# Tuning a minibinder against a 4'-phosphopantetheinyl transferase domain

The target is a 4'-phosphopantetheinyl transferase domain-containing protein from Saprolegniaceae.

Target sequence: MGIYGVGVDLVKTARLRQSYCAYGDRFLKRYLHPKEIAHFMTLLADDSAQGVTNQTQFLASRWAVKEATLKAFKSWRILFPEVYVDKQCAAVPPHVAATSGLPPRKASPVVPVLTFDGTTHSLASALAIQHTHVTISHDGDYTVATVVLET

Starting binder sequence: DDKAEELRRIFERDLKKAAAEIPDPAAREEFLEIFRDRAEDFLEQYRASGSPGDDAINLLFFENAAAMFLVAEGVPASQFKEDLRAAVSEVLN

Modelled complex:
Amino acid sequence: MGIYGVGVDLVKTARLRQSYCAYGDRFLKRYLHPKEIAHFMTLLADDSAQGVTNQTQFLASRWAVKEATLKAFKSWRILFPEVYVDKQCAAVPPHVAATSGLPPRKASPVVPVLTFDGTTHSLASALAIQHTHVTISHDGDYTVATVVLET
Amino acid sequence: DDKAEELRRIFERDLKKAAAEIPDPAAREEFLEIFRDRAEDFLEQYRASGSPGDDAINLLFFENAAAMFLVAEGVPASQFKEDLRAAVSEVLN
Repeated sequence: MGIYGVGVDLVKTARLRQSYCAYGDRFLKRYLHPKEIAHFMTLLADDSAQGVTNQTQFLASRWAVKEATLKAFKSWRILFPEVYVDKQCAAVPPHVAATSGLPPRKASPVVPVLTFDGTTHSLASALAIQHTHVTISHDGDYTVATVVLET
Repeated sequence: DDKAEELRRIFERDLKKAAAEIPDPAAREEFLEIFRDRAEDFLEQYRASGSPGDDAINLLFFENAAAMFLVAEGVPASQFKEDLRAAVSEVLN
């Protein structure tokens, strides 16, 4: 058991907006999973400046995740629409705080989870990848994603 | 067909109206170039599909892409989206 691969990607948020403006849903279908497209469509109701920023950051974060995932798979190709981010409640067992003396940051944390389907899932299985880890940050004009694949 | 030509006229009208609000002349030209092409893509998909559900989804993506451009240029987009949706919906029923 160990780390199979690690990937990081940094992207200018505006580049994804520019591509979407030029190519629309054809661009989205090339890299977003159907669940991610459905999620993006729920964001479209907010046409304020903040709403558009949130929509733009969504596009950029998912691109950064796909690129980071590709890098973590090293020499193997993957299909970006077969990779998506979901949310999962993280366990906060009470005995851990009692043993360590440190409280959790949140009572009921929700964390991003990287999931594969299709041929990308088959590849991950063949490589004996059993755990995935993903984190996303936004700062200024940039979005960064980090992916770790564990055997 | 008559509906496709009416839609083309609506897109041209509303895109020109929105473009007039963009202060930067270069951005104004870019907006029209991009979204005239996207409007023709919509019409091609409309003629090929015939599905009201697909037409609504395609329009939603068109509206959002244009809105993102407008907001980035400092132009509020809500009136553009409301007007375009209303006019297109009237043609398509």

All structures and binding effects here are model predictions, so experiments might show something different.

## Variant 1: F61L and V71N

Both changes lie in binder helix 3. Phe61 makes a backbone hydrogen bond to target Tyr20 and rests against Tyr20, Asp25, Leu28, Phe40 and Met41, while binder Val71 touches target Ala49 and Val52.

With F61L and V71N, the binder is predicted to grip the target far worse. No reliable bound arrangement emerges. Leucine may underfill the aromatic ring's site, and asparagine may suit a nonpolar patch poorly, but their effects cannot be separated.

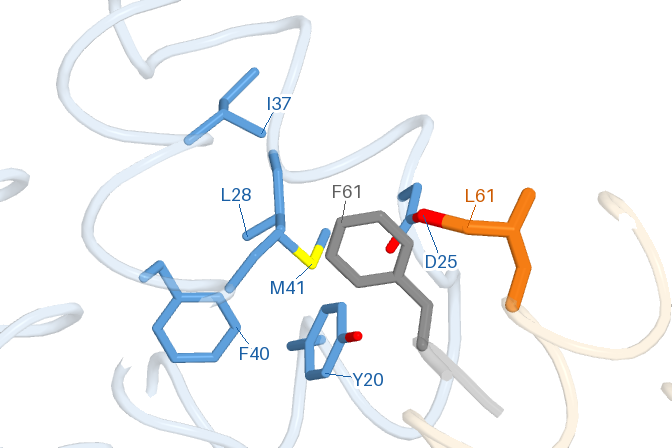
F61L, with the old side chain gray, the new one orange, and target residues including Tyr20, Leu28 and Phe40 blue. Throughout, dashed lines are the polar contacts of just the one model drawn; a bond that most other predictions lack is treated as absent in the text.

## Variant 2: N64L

Binder Asn64, in helix 3, hydrogen-bonds to target Tyr20 and touches Leu44. Bearing N64L, the binder is expected to bind much less strongly, and its position on the target becomes uncertain. Leucine is similar in size but has no polar side-chain group, which suggests that the hydrogen bond matters.

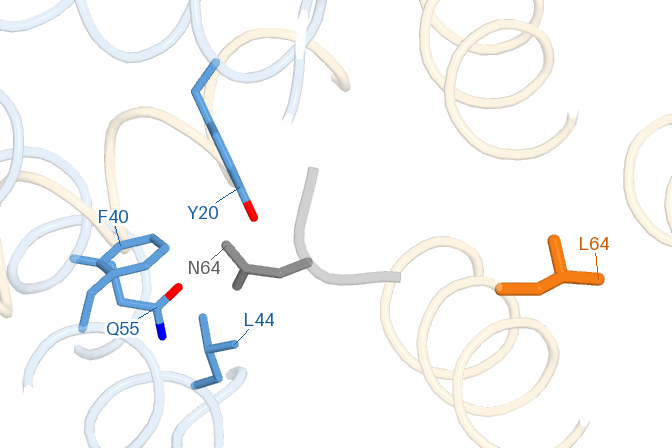
N64L, overlaid on the parent's pose beside target Tyr20, Phe40, Leu44 and Gln55.

## Variant 3: R8E and M68N

Binder Arg8, in helix 1, has no lasting target contact, whereas Met68, in helix 3, nestles among target Arg17, Tyr20, Val52 and Gln55. For R8E with M68N, the prediction is greatly weakened binding relative to the parent sequence. No dependable complex results. Losing methionine's long nonpolar chain is the likelier cause, though the charge reversal may contribute.

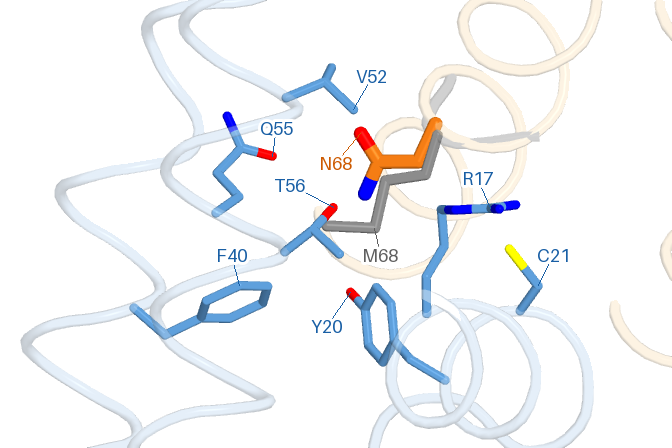
M68N, overlaid on the parent's pose among target Arg17, Tyr20, Val52 and Gln55.

## Variant 4: S78E

Ser78, in binder helix 4, only grazes target Asp47. S78E renders the modelled binder far less sticky toward the target, with no clear docking position. A longer, negatively charged side chain plausibly repels that aspartate.

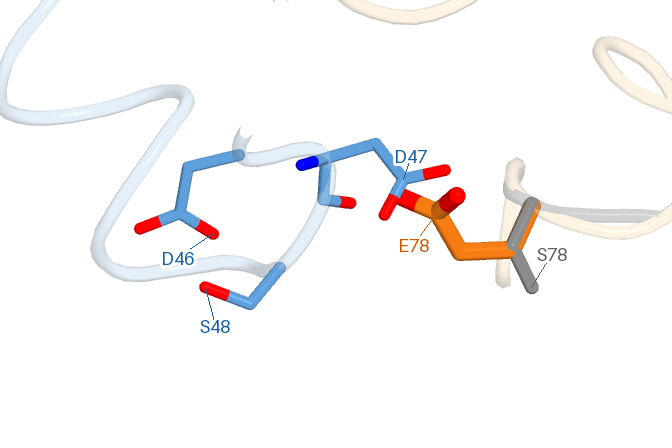
S78E, superimposed on the parent's pose near target Asp46, Asp47 and Ser48.

## Variant 5: R38A

From binder helix 2, Arg38 hydrogen-bonds to the backbone of target Tyr20 and Cys21. With R38A, the computed grip is far worse, and the binder cannot be placed with confidence. Alanine lacks arginine's reach and hydrogen-bond donors, so a polar anchor is probably lost.

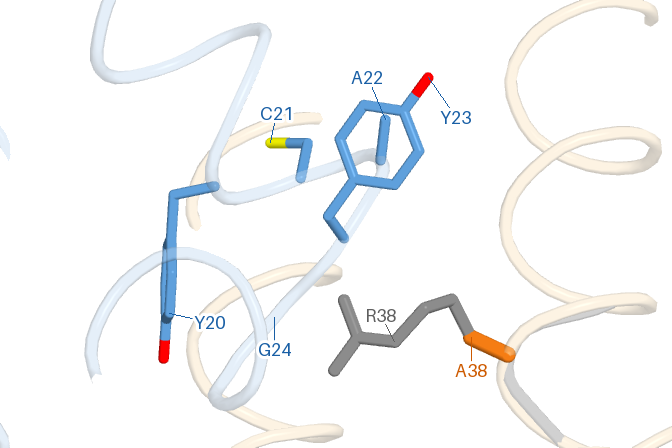
R38A, overlaid on the parent's pose beside target Tyr20 through Gly24.

## Variant 6: L60F

Leu60, in binder helix 3, leans on target Leu44. Bearing L60F, the binder is predicted to bind much less strongly. Its bound position is unresolved. Both side chains are hydrophobic, so the ring's size or shape may be the difficulty.

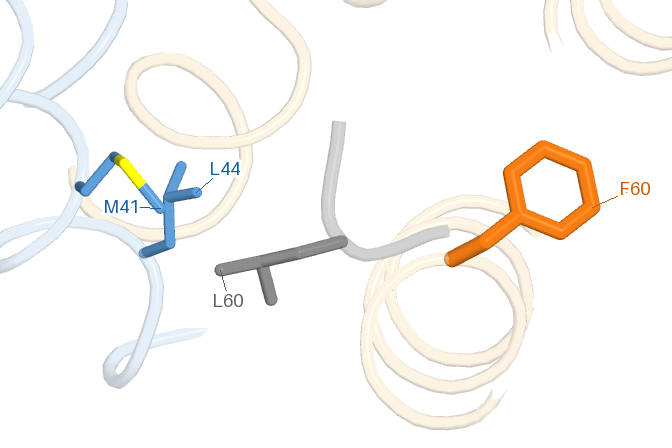
L60F, superimposed on the parent's pose near target Met41 and Leu44.

## Variant 7: E21A and I57R

Neither Glu21 in binder helix 1 nor Ile57 in helix 3 touches the target consistently. For E21A with I57R, predicted binding improves, and this variant becomes the parent sequence.

Binder Ala21 makes no steady contact, and Arg57 lies near target Lys29, a like charge that would ordinarily repel it. Binder Asn64 gains a hydrogen bond to target Gln55, while binder Arg38 trades its bonds to the target backbone at Tyr20 and Cys21 for one at Ala22. These adjustments may help, but neither change can take the credit alone.

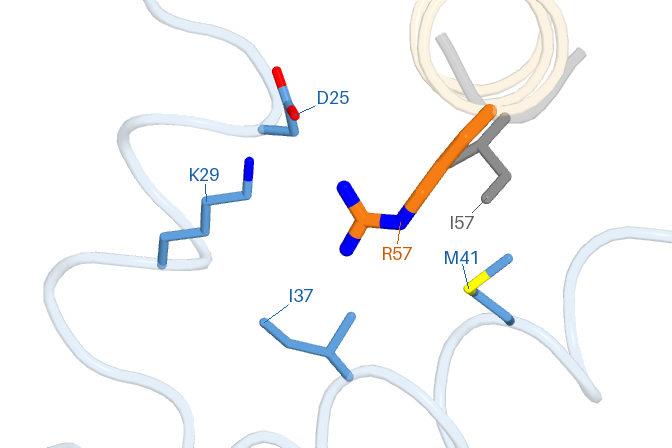
I57R with target Asp25, Lys29, Ile37 and Met41.

## Variant 8: L60P

In the new parent sequence, binder Leu60 still rests on target Leu44. L60P is predicted to make the binder much less sticky. Proline hardly reaches Leu44, and binder Arg38 returns from target Ala22 to the backbone of Tyr20 and Cys21. Lost packing is a likely cause, and proline, lacking a backbone NH, may also strain helix 3.

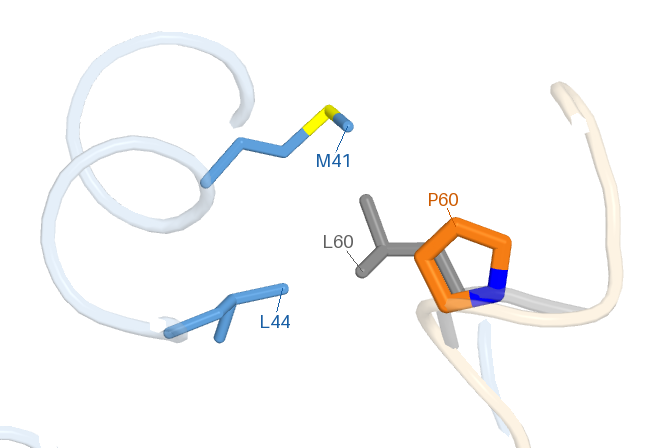
L60P beside target Met41 and Leu44.

## Variant 9: F35I

Phe35, in binder helix 2, lies against target Cys21. With F35I, the binder is expected to grip far worse.

Ile35 has no steady target contact. Hydrogen bonds from binder Asn64 to target Tyr20 and from binder Lys81 to target Leu44 also disappear, although binder Arg38 gains contacts with target Cys21 and Gly24, and binder Leu60 with target Met41. The shorter, branched side chain may let the interface shift.

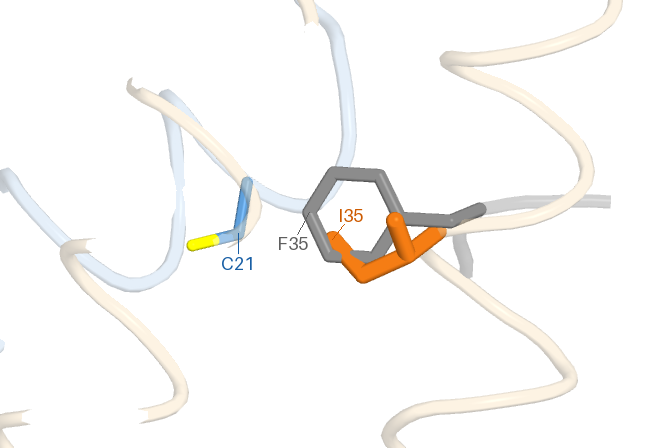
F35I beside target Cys21.

## Variant 10: F61Y and K81Y

Binder Phe61 occupies its site among target Tyr20, Asp25, Leu28, Phe40 and Met41. Lys81, in binder helix 4, hydrogen-bonds to the backbone of target Leu44 and forms a salt bridge with Asp47.

Bearing F61Y and K81Y, the binder is computed to bind much less strongly, with no trustworthy placement. The added hydroxyl at position 61 may be hard to bury, and tyrosine at 81 cannot form the salt bridge. Either or both could be responsible.

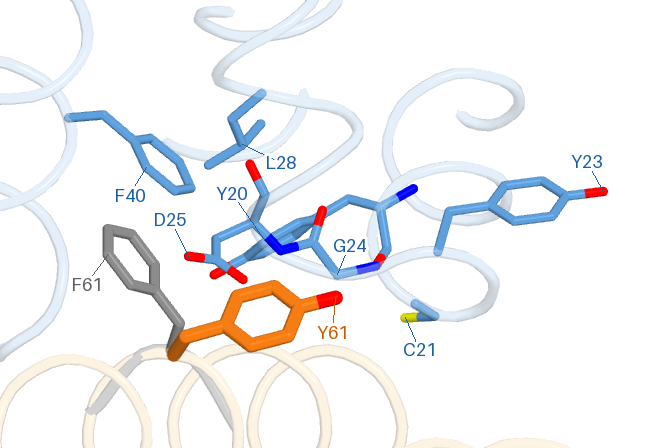
F61Y, overlaid on the parent's pose among target Tyr20, Asp25, Leu28 and Phe40.

## Variant 11: R57A and M68N

Binder Arg57 sits near target Lys29, and binder Met68 now touches target Arg17, Tyr20, Phe40, Val52, Gln55 and Leu59. For R57A with M68N, predicted binding falls far below that of the parent sequence. The complex is again uncertain. Both variants containing M68N fare badly, which points toward lost methionine packing, although neither isolates it.

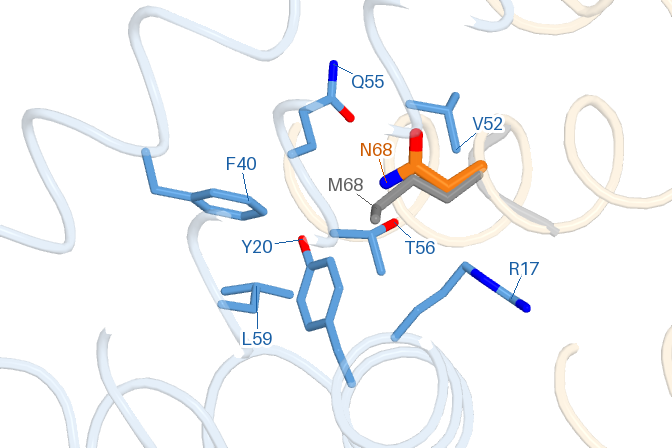
M68N, superimposed on the parent's pose near target Tyr20, Phe40, Val52 and Leu59.

## Variant 12: L60R and M68I

In binder helix 3, Leu60 covers target Leu44, and Met68 fills the site around target Tyr20 and Val52. Together, L60R and M68I leave the modelled binder far less sticky.

Binder Arg60 contacts target Met41 instead of Leu44. Binder Ile68 keeps target Arg17, Tyr20 and Val52 and adds Cys21 and Thr56, but loses Phe40, Gln55 and Leu59. Isoleucine may not reach as deeply as methionine, though the lost leucine packing could matter as much.

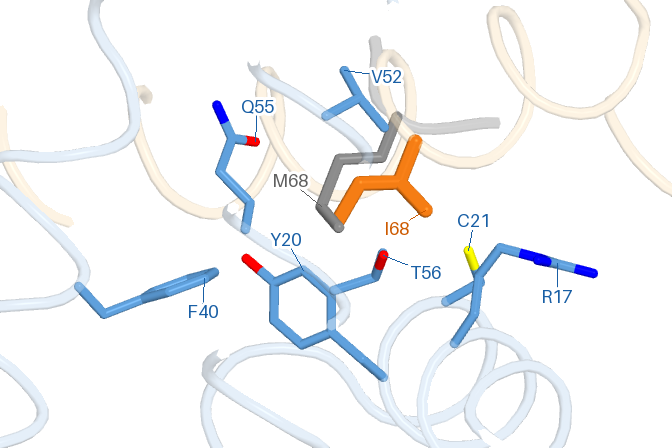
M68I among target Arg17, Tyr20, Cys21, Phe40 and Val52.

## Variant 13: R38N

Binder Arg38 hydrogen-bonds to the backbone of target Ala22, touches Tyr23 and lies near the like-charged Arg26. With R38N, the predicted grip is far worse, and no convincing bound arrangement appears. Asparagine can donate hydrogen bonds yet fares badly, as alanine does, so arginine's length or charge probably matters.

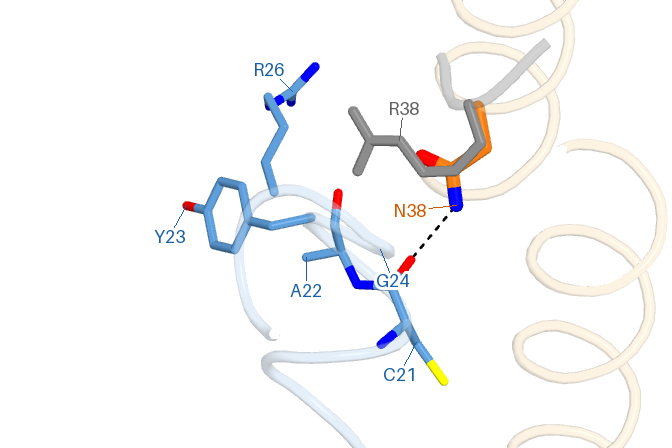
R38N near target Ala22, Tyr23 and Arg26.

## Variant 14: K81Y

Binder Lys81, which engages target Asp47 and the Leu44 backbone, now changes alone. Bearing K81Y, the binder is expected to bind much less strongly.

Tyrosine rests against target Asp47 but makes neither the salt bridge nor the backbone hydrogen bond. Binder Asn64 also loses its bond to target Tyr20, and binder Arg38 reverts to its original backbone partners. Lysine's charged tip appears to supply something that packing cannot replace. Since K81Y is damaging by itself, variant 10 says little about F61Y.

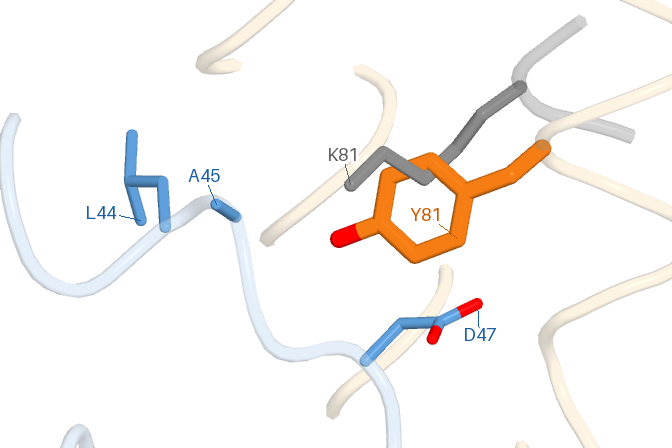
K81Y beside target Leu44, Ala45 and Asp47.

## Variant 15: E82K

Glu82, in binder helix 4, has no persistent target contact. E82K renders the binder stickier in the prediction, and the change joins the parent sequence. Lys82 makes no steady contact either, so direct contacts do not explain the gain. A more positive helix 4 might suit the region around target Asp47 at longer range.

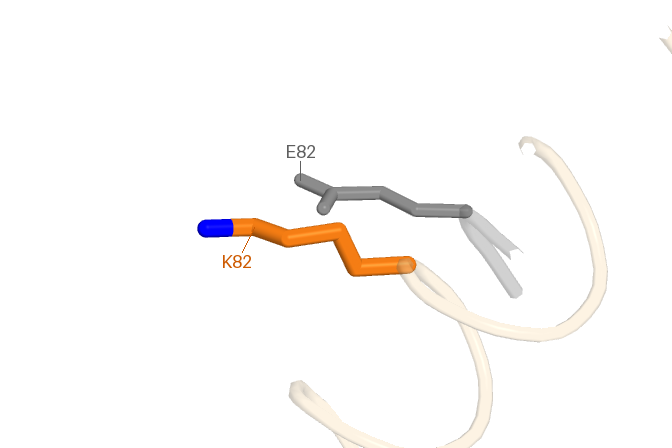
E82K, with no target residue close enough to be drawn.

## Variant 16: V71M and S78A

Binder Val71 touches target Ala49 and Val52, and binder Ser78 now sits against target Asp47. For V71M with S78A, computed binding is greatly weakened relative to the parent sequence.

Met71 keeps valine's partners, while Ala78 only brushes target Asp47. Binder Met68 loses contact with target Thr56, and binder Lys81 loses its hydrogen bond to target Leu44. Extra bulk at 71 or the missing hydroxyl at 78 may unseat this end of the interface.

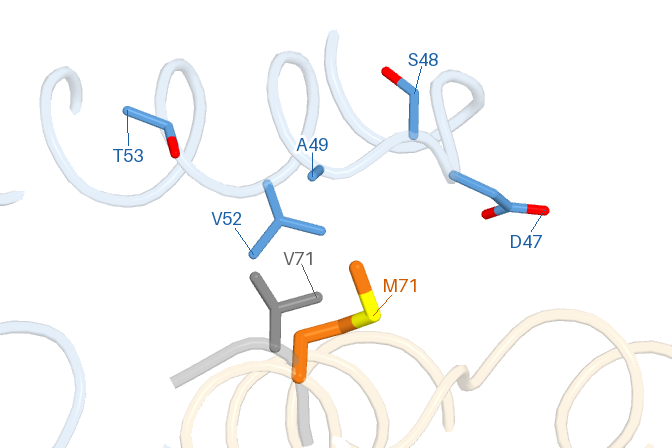
V71M near target Ala49, Val52 and Thr53.

## The resulting design

The best design is variant 15, which carries E21A, I57R and E82K and is predicted to bind far better than the starting binder.

Final sequence: DDKAEELRRIFERDLKKAAAAIPDPAAREEFLEIFRDRAEDFLEQYRASGSPGDDARNLLFFENAAAMFLVAEGVPASQFKKDLRAAVSEVLN

Its interface is modelled with confidence. Here binder Arg57 forms a salt bridge with target Asp25 and touches Met41, which may offset its closeness to Lys29.

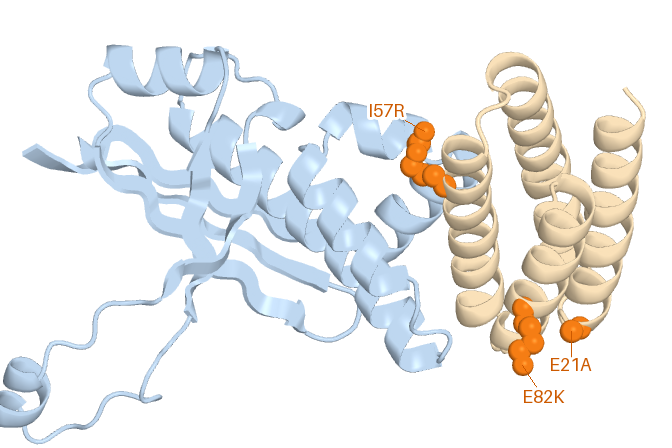
The final complex, with the target pale blue, the binder pale orange and the side chains that differ from the start as orange spheres.

## What this target wants

The predictions favor an interface carried by binder helix 3: leucine at 60 against target Leu44, phenylalanine at 61 against target Leu28, Phe40 and Met41, flexible methionine at 68 near target Tyr20 and Val52, and compact valine at 71. The evidence for 61, 68 and 71 comes only from paired changes. Amid this packing, binder position 64 favors asparagine, which hydrogen-bonds to target Tyr20 and Gln55.

On the flanks, the predictions favor phenylalanine at 35 against target Cys21, and lysine at 81 and a small, uncharged serine at 78 facing target Asp47. Arginine is preferred at 38, although it is not among the final design's main contacts. Positive charges at 57 and 82 accompany the predicted gains, for less certain reasons.

The changes to avoid are an acidic residue facing target Asp47, proline or an aromatic ring at 60, shorter side chains at the main hydrophobic contacts, and loss of the polar anchors at 38, 64 and 81.